A histidine in the first turn of a helix marked one end of the site on the target, an SRPBCC family protein from Streptomyces. From there, a stretch of aromatic and aliphatic side chains led to loops bearing an aspartate and a second histidine. All structures and binding effects described here were computed, not measured.

Target sequence: MKPVTDIDRSAPVIVRADIEIDAPLEEVWELHSQVSAWPDWFPDIRIAEIDGPFAPGAHITWGAHGYEELFPARIGLIEHQHRTAWDGSNAGIYGIHAFSFTRRGNKIHVETAESWDTNPGPHAVSTLQTFLQNWLSNLKDTAEGICSRKVCRRQPRT

Starting minibinder, 63 residues: SRRRKPLSDEEVEKWVAFLKEYAREEVKDPKKREELLEAIEKAKPEMSIWIALYLLIEIERNA

Predicted complex (target, then binder):
């Protein structure tokens, strides 16, 4: 089975969201790449663990508040500070979740997308849209909150 | 140290009401319907958008 590098563009369900974040790429990437710290800034996530470095072949195991079972995800692509993709199956649906990070002027444009190999129905699909938007909003708010407290600069803090 | 909740109490009540109504409408098998209603109630204290999504997938798949 080949590692995934992007969503399945032929899938019956494709959901996308994007946001602009006024924070250094390095700080946005740090929040994204530190899987075990996701619960610190993303309220939906109760626990998140990774079984190796943030690199292709690593397995993420994560759990949401309100549910005891853990969900698997396998990293297929990491391009440092540019793109990530991982895949997994939940409730009989195979999904691929991808992110991209692009400098746009003084801000970072973050895109995310998820493809599902099955369409379970319109309410699940619209709620996936809300979930992705919420992921990006929490990433934005957290990155910008850190930046505002540190007087966001490119040089290391002394 | 107080954790931010995924949803406000008002949002949780709206989600729970919607999920239960949807399960009652769509899931015809009485045993599956009862199991889903119970799962929705169990999720209520810590409801999140992800768990709402997971429950929707289960409801729609059992429709």
């Amino acid at each position: 089975m080949k590692p995934v590098t992007d969503i399945d563009r032929s899938a019956p369900v494709i959901v996308r969201a994007d946001i602009e974040i006024d924070a250094p790429l390095e700080e946005v990437w740090e929040l994204h790449s530190q899987v075990s710290a996701w619960p610190d800034w993303f309220p939906d996530i109760r626990i998140a663990e990774i079984d190796g470095p943030f690199a292709p072949g690593a397995h993420i195991t994560w759990g949401a508040h309100g549910y005891e079972e853990l969900f698997p995800a396998r990293i297929g692509l990491i391009e440092h500070q540019h793109r990530t993709a991982w895949d997994g199956s939940n409730a009989g649906i195979y999904g691929i979740h991808a992110f991209s990070f692009t400098r746009r002027g003084n801000k970072i444009h973050v895109e995310t997308a998820e493809s599902w190999d099955t369409n379970p129905g319109p309410h699940a699909v619209s709620t996936l849209q809300t979930f992705l938007q919420n992921w990006l909003s929490n990433l934005k708010d957290t990155a910008e909150g850190i930046c505002s407290r540190k007087v966001c600069r490119r040089q290391p803090r002394t | 140290s107080r954790r931010r909740k995924p949803l406000s109490d008002e949002e949780v009540e709206k989600w729970v009401a919607f999920l239960k109504e949807y399960a009652r409408e769509e899931v015809k098998d009485p045993k599956k319907r009862e199991e889903l209603l119970e799962a929705i109630e169990k999720a209520k204290p810590e409801m999140s958008i992800w768990i709402a999504l997971y429950l929707l997938i289960e409801i729609e798949r059992n429709a």

The binder lay against the site mainly through its third helix, with further contacts from its first helix and loops. Each candidate was made from and compared with the reference, meaning the best design up to that point, initially the starting one.

The first candidate carried Y22R in the binder's first helix, where Tyr22 had rested against the target's His123. It was predicted to be severely damaging, and no reliable binding position emerged. A flexible, charged arginine may have been a poor replacement for an aromatic ring beside the histidine.

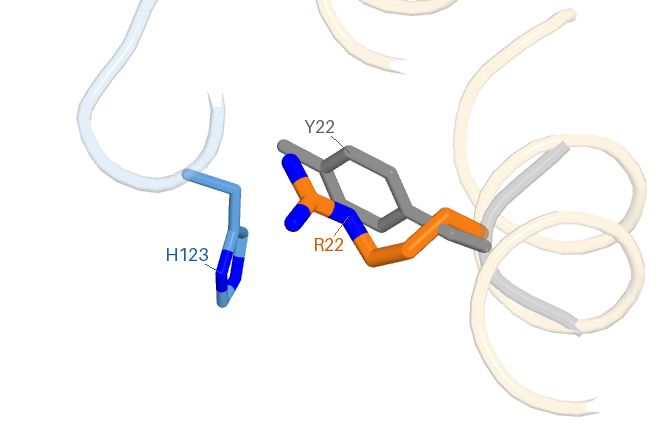
Y22R overlaid on the reference pose near target His123, with the old side chain in gray, the new one in orange and target residues in blue. Each close-up shows one of several predicted models, with close polar atoms joined by dashes; the description keeps to bonds found in a majority of the models.

E60R reversed a charge in the third helix. Glu60 had touched the target's Pro120 and hydrogen-bonded to the backbone of Gly121, His123 and Ala124. The prediction was highly damaging, with the complex left uncertain. The start of a helix exposes backbone NH groups and carries a partial positive charge, which probably made this spot inhospitable to arginine.

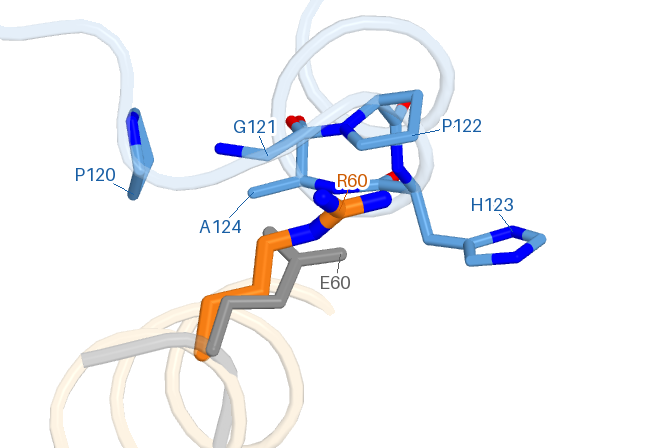
E60R overlaid on the reference pose, with target residues Pro120 through Ala124.

P6L and E60V came together, replacing a loop proline that lay against the target's Pro43 and Asp44, and the same glutamate. This pair was predicted to be strongly damaging. Leu6 only grazed Pro43, and Val60 kept just the contact with Pro120. Although binder Arg4 gained a hydrogen bond to target His65, binder Ser48, Ile49 and Trp50 lost theirs to His65 or Asp44. Both ends of the interface appeared to loosen, but the blame could not be divided between the substitutions.

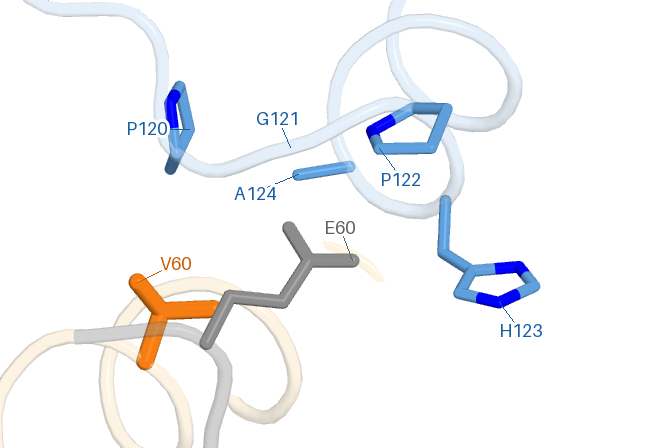
E60V beside target residues Pro120 through Ala124.

Near the end of the third helix, R61M replaced an arginine that had hydrogen-bonded to the backbone of the target's Ala91. The substitution was predicted to be advantageous, and this candidate became the reference. Met61 settled against target Thr118 and Pro120, while binder Glu46 gained a bond between its backbone and that of target Gly66. A flexible nonpolar chain plausibly suited the proline ring and threonine methyl group well enough to outweigh the lost bond.

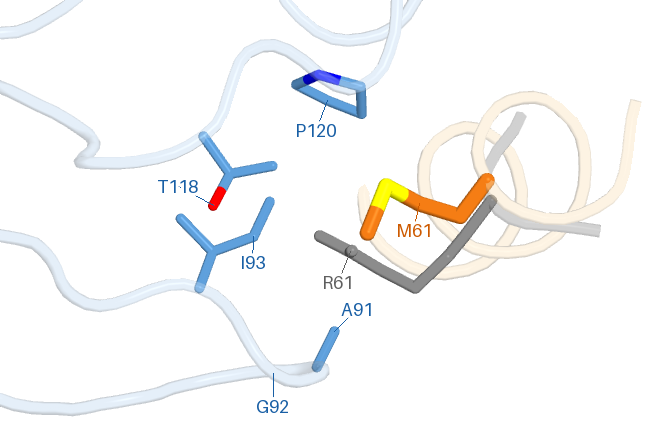
R61M among target Ala91, Gly92, Ile93, Thr118 and Pro120.

The next candidate combined S48G with E60P. Ser48, just ahead of the third helix, had touched the target's Asp44 and hydrogen-bonded to the His65 backbone, while Glu60 had bonded to the backbone around His123. The predicted effect was very damaging, and the binder could not be placed with confidence. Glycine may have loosened the entry to the helix, or proline may have distorted its far end; neither offered a side-chain hydrogen bond.

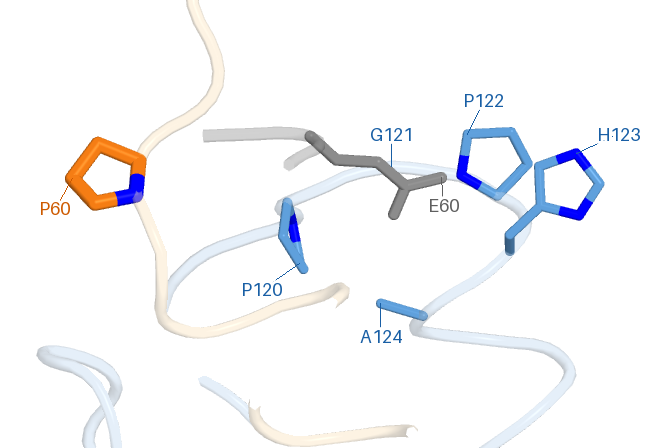
E60P superimposed on the reference pose, alongside target Pro120 through Ala124.

R2A and S48Y changed a loop arginine with no lasting target contact and the serine beside the target's Asp44 and His65. Together they were predicted to be severely damaging. There was no dependable complex to inspect. Crowding by the tyrosine, along with loss of the serine's bond, seemed the likelier cause, although R2A was not tested separately.

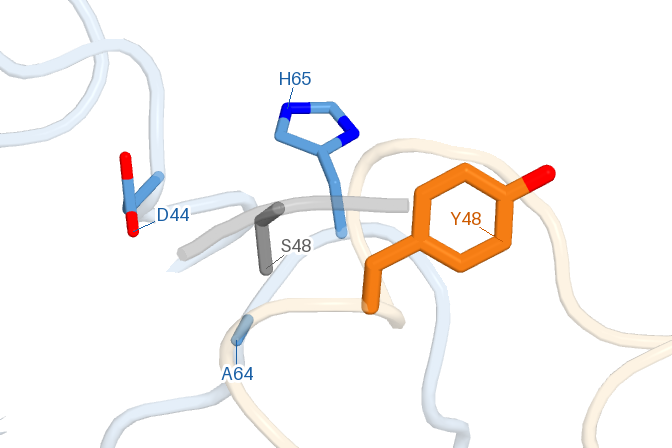
S48Y superimposed on the reference pose, with target Asp44, Ala64 and His65.

F18Q was paired with I49W. Phe18, in the first helix, had leaned on the target's His123; Ile49, in the third, had met Thr130 and Phe131 while its backbone bonded to Asp44. The candidate was predicted to be damaging. Gln18 made no persistent contact, and Trp49 kept the backbone bond and Thr130 but touched Asn134 in place of Phe131. Binder Pro6 also parted from target His65. Losing the packing against His123, Phe131 or both could have accounted for the decline.

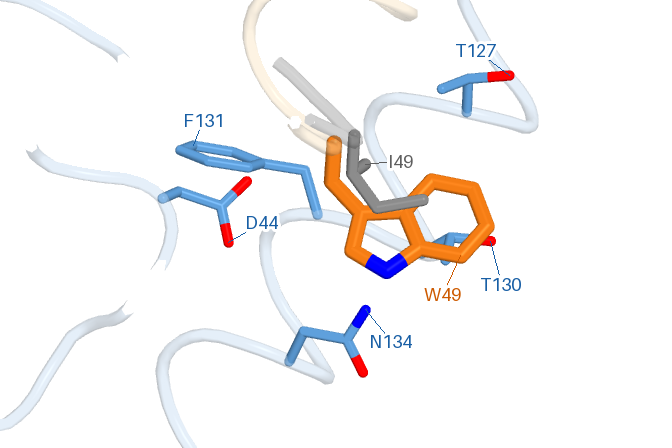
I49W with target Asp44, Thr127, Thr130, Phe131 and Asn134.

I51A and Y54Q both fell in the third helix. Ile51 had contacted the target's Ala64, Gly66 and Tyr67, while Tyr54 had hydrogen-bonded to Tyr67 and lain against it, Phe71 and Ala91. Predicted to be advantageous, the pair joined R61M in a new reference. Ala51 touched only Gly66, and Gln54 stayed against Tyr67 and Phe71. Binder Glu58 gained a hydrogen bond to Tyr67, whereas binder Ile57 left Ala91 and Glu60 lost its bond to Gly121. Smaller side chains may have accommodated the Tyr67 loop more comfortably, but the contacts alone did not explain the gain, and neither substitution could be credited individually.

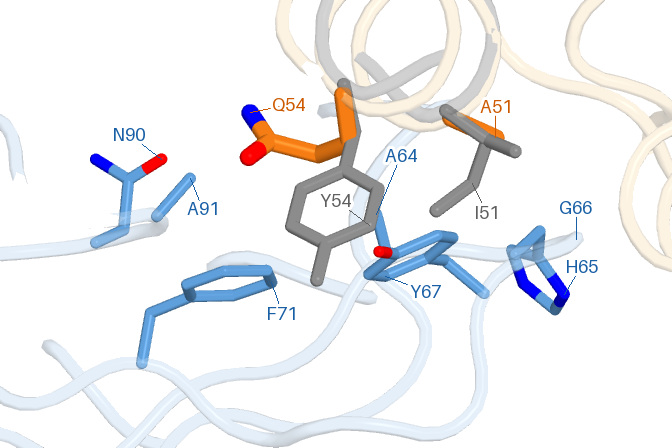
Y54Q and I51A near target Ala64 through Tyr67, Phe71, Asn90 and Ala91.

In the second helix, E38R and A39M replaced residues that had no consistent contact with the target. They were predicted to be tolerated, with no clear gain, so the reference stood. Arg38 remained unengaged, while Met39 reached the target's Tyr67 and binder Glu58 lost its bond to that tyrosine. The two changes at Tyr67 may have offset each other, or both may have mattered little.

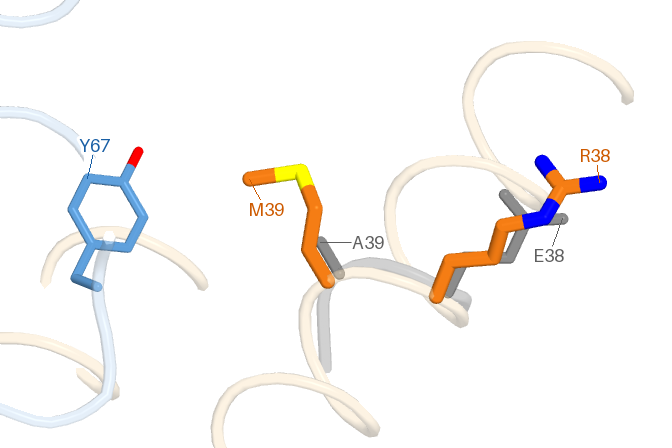
A39M and E38R with target Tyr67.

W50Q replaced a third-helix tryptophan that sat among the target's Trp62, Ala64, Phe71 and Phe131, with its backbone bonded to Asp44. The prediction was that this would be tolerated, leaving the reference unchanged. Gln50 kept the same neighbors and the backbone bond, though the link from binder Glu58 to target Tyr67 disappeared. Glutamine apparently reached far enough to cover this aromatic patch without an indole ring.

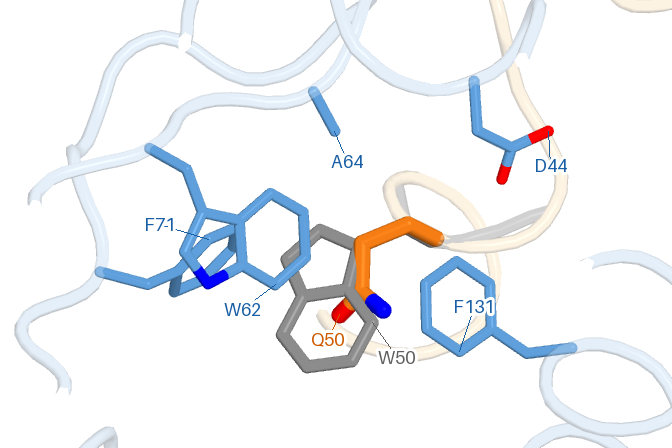
W50Q among target Asp44, Trp62, Ala64, Phe71 and Phe131.

E21D shortened a first-helix side chain that had no regular partner on the target. Its predicted effect was neutral, and it was not carried forward. Asp21 found no partner either, and keeping the same charge outside the interface presumably changed little.

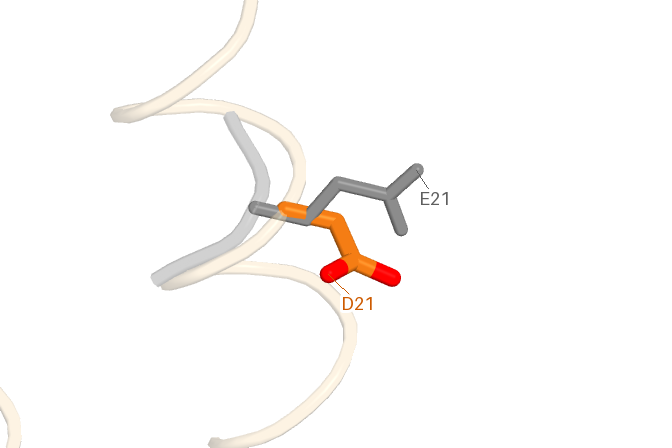
E21D, with no target residue near enough to be drawn.

Another candidate joined W50Q, at the target's aromatic patch, to A52V, at a third-helix alanine without stable target contacts. This combination was predicted to be tolerated but did not displace the reference. Gln50 again preserved the tryptophan's contacts, and Val52 just brushed target Thr127. Binder Trp15 lost its contact with Thr127, and binder Glu46 and Glu58 lost their bonds to Gly66 and Tyr67, suggesting that these peripheral interactions contributed little.

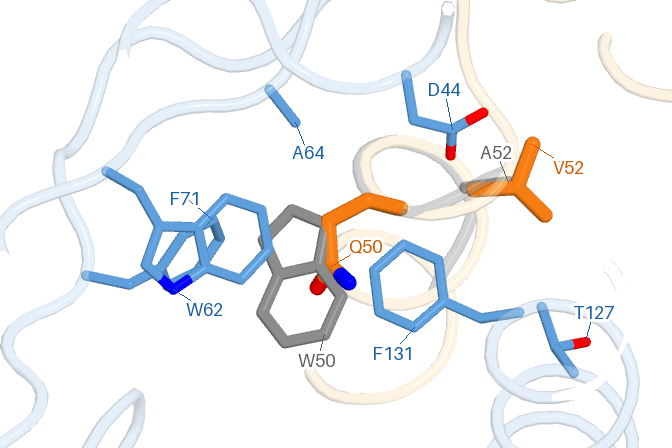
W50Q and A52V with target Asp44, Trp62, Ala64, Phe71, Thr127 and Phe131.

L36I exchanged a second-helix leucine, which had not steadily engaged the target, for its isomer. Predicted binding was essentially unchanged, and the reference was kept. Ile36 also stayed out of the interface, where similar size and hydrophobicity probably sufficed.

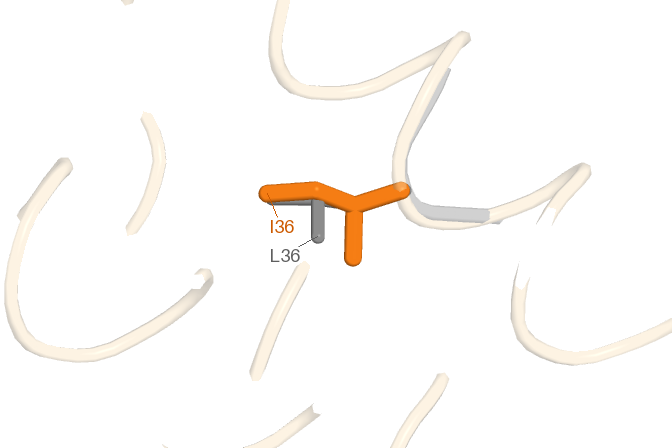
L36I, with no target residue in drawing range.

R4F and K42R altered a loop arginine that had skimmed the target's Pro43 and Asn138, and a second-helix lysine that had formed a salt bridge with the target's Glu68. The pair was predicted to be tolerated and was not adopted. Phe4 rested on Pro43, while Arg42 held no lasting contact. Either the salt bridge was worth little, as is common for exposed ones, or the new ring contact made up for it.

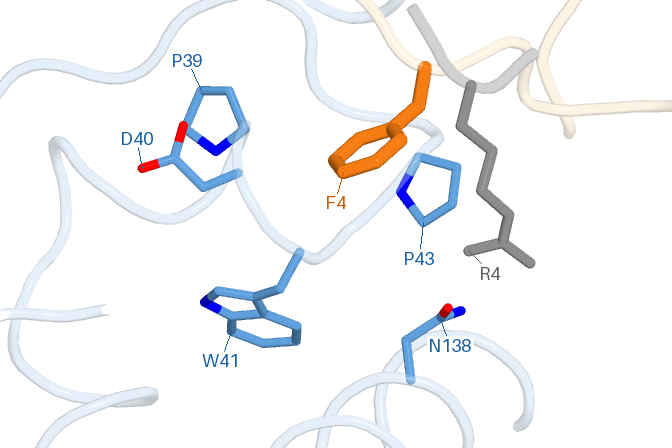
R4F near target Pro39, Asp40, Trp41, Pro43 and Asn138.

E46D came with E60S. Glu46, in a binder loop, had hydrogen-bonded to the target's His65 and Gly66; Glu60 had lain along Pro120 and Gly121 and bonded to the backbone of His123 and Ala124. These substitutions were predicted to be tolerated, roughly matching the reference without replacing it. Asp46 retained a bond to His65, and Ser60 touched Pro120 and bonded to its backbone. Binder Met61 shifted from Pro120 to Ile93, and binder Arg3 met His65. Glutamate was therefore not indispensable at position 60 in this setting, perhaps because serine found a backbone partner of its own.

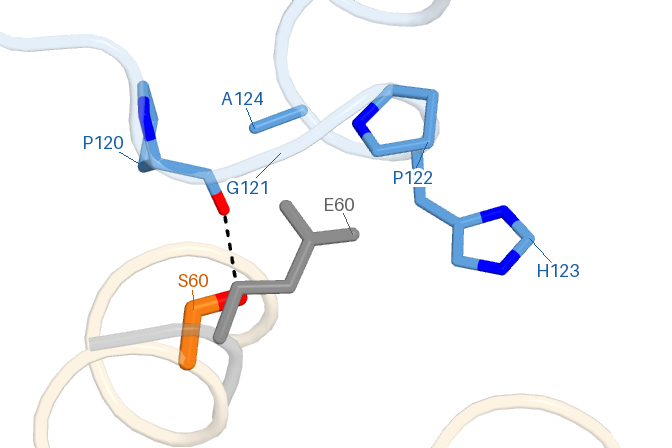
E60S beside target residues Pro120 through Ala124.

L53E and E60D changed the leucine in the middle of the third helix, which had nestled against the target's Trp116, Ala124, Thr127 and Leu128, and the glutamate bonded to His123 and Ala124. The outcome was predicted to be strongly damaging, with no trustworthy placement of the binder. Burying a carboxylate among largely nonpolar residues was the most plausible cause, although the shorter reach of Asp60 may have contributed.

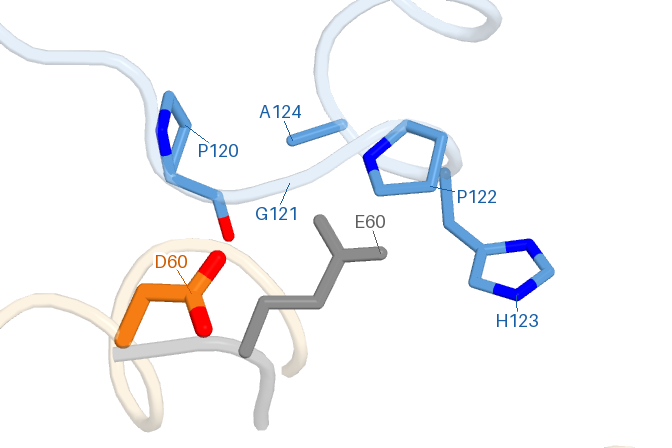
E60D overlaid on the reference pose, with target Pro120 through Ala124.

The best design overall carried I51A, Y54Q and R61M. It had a confidently modelled interface and was predicted to bind better than the starting design.

Final sequence: SRRRKPLSDEEVEKWVAFLKEYAREEVKDPKKREELLEAIEKAKPEMSIWAALQLLIEIEMNA

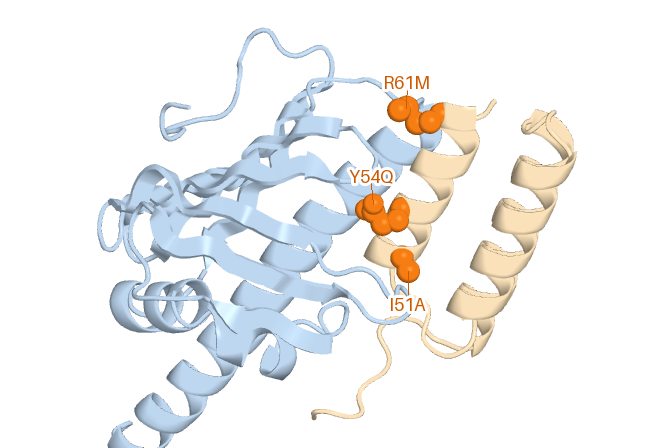
The final complex, with the target in pale blue, the binder in pale orange and the side chains changed by I51A, Y54Q and R61M as orange spheres.

The predictions favored a binder helix that presented nonpolar side chains along the site: Ile49 against target Phe131, Leu53 and Ile57 around Trp116, Leu56 beside Ala124, and Met61 on Thr118 and Pro120. Of these, only Met61 was tested in isolation. Near the target's Tyr67 loop they preferred the smaller pair Ala51 and Gln54, while binder position 50 accepted either tryptophan or glutamine. Around target His123, they favored aromatic rings at binder position 22 and, less certainly, 18, with a side chain at 60 that could hydrogen-bond to the target backbone, as glutamate and serine did. At the other end, the best designs kept the small, polar Ser48 by target His65 and the backbone bonds from binder positions 49 and 50 to Asp44.

The clearest thing to avoid, by these predictions, was arginine at binder position 22 or 60. Paired substitutions also cast suspicion on valine, proline or aspartate at 60, glycine or tyrosine at 48, tryptophan at 49, leucine at 6 and a charge at 53. The substitutions tried in the second helix offered no predicted gain.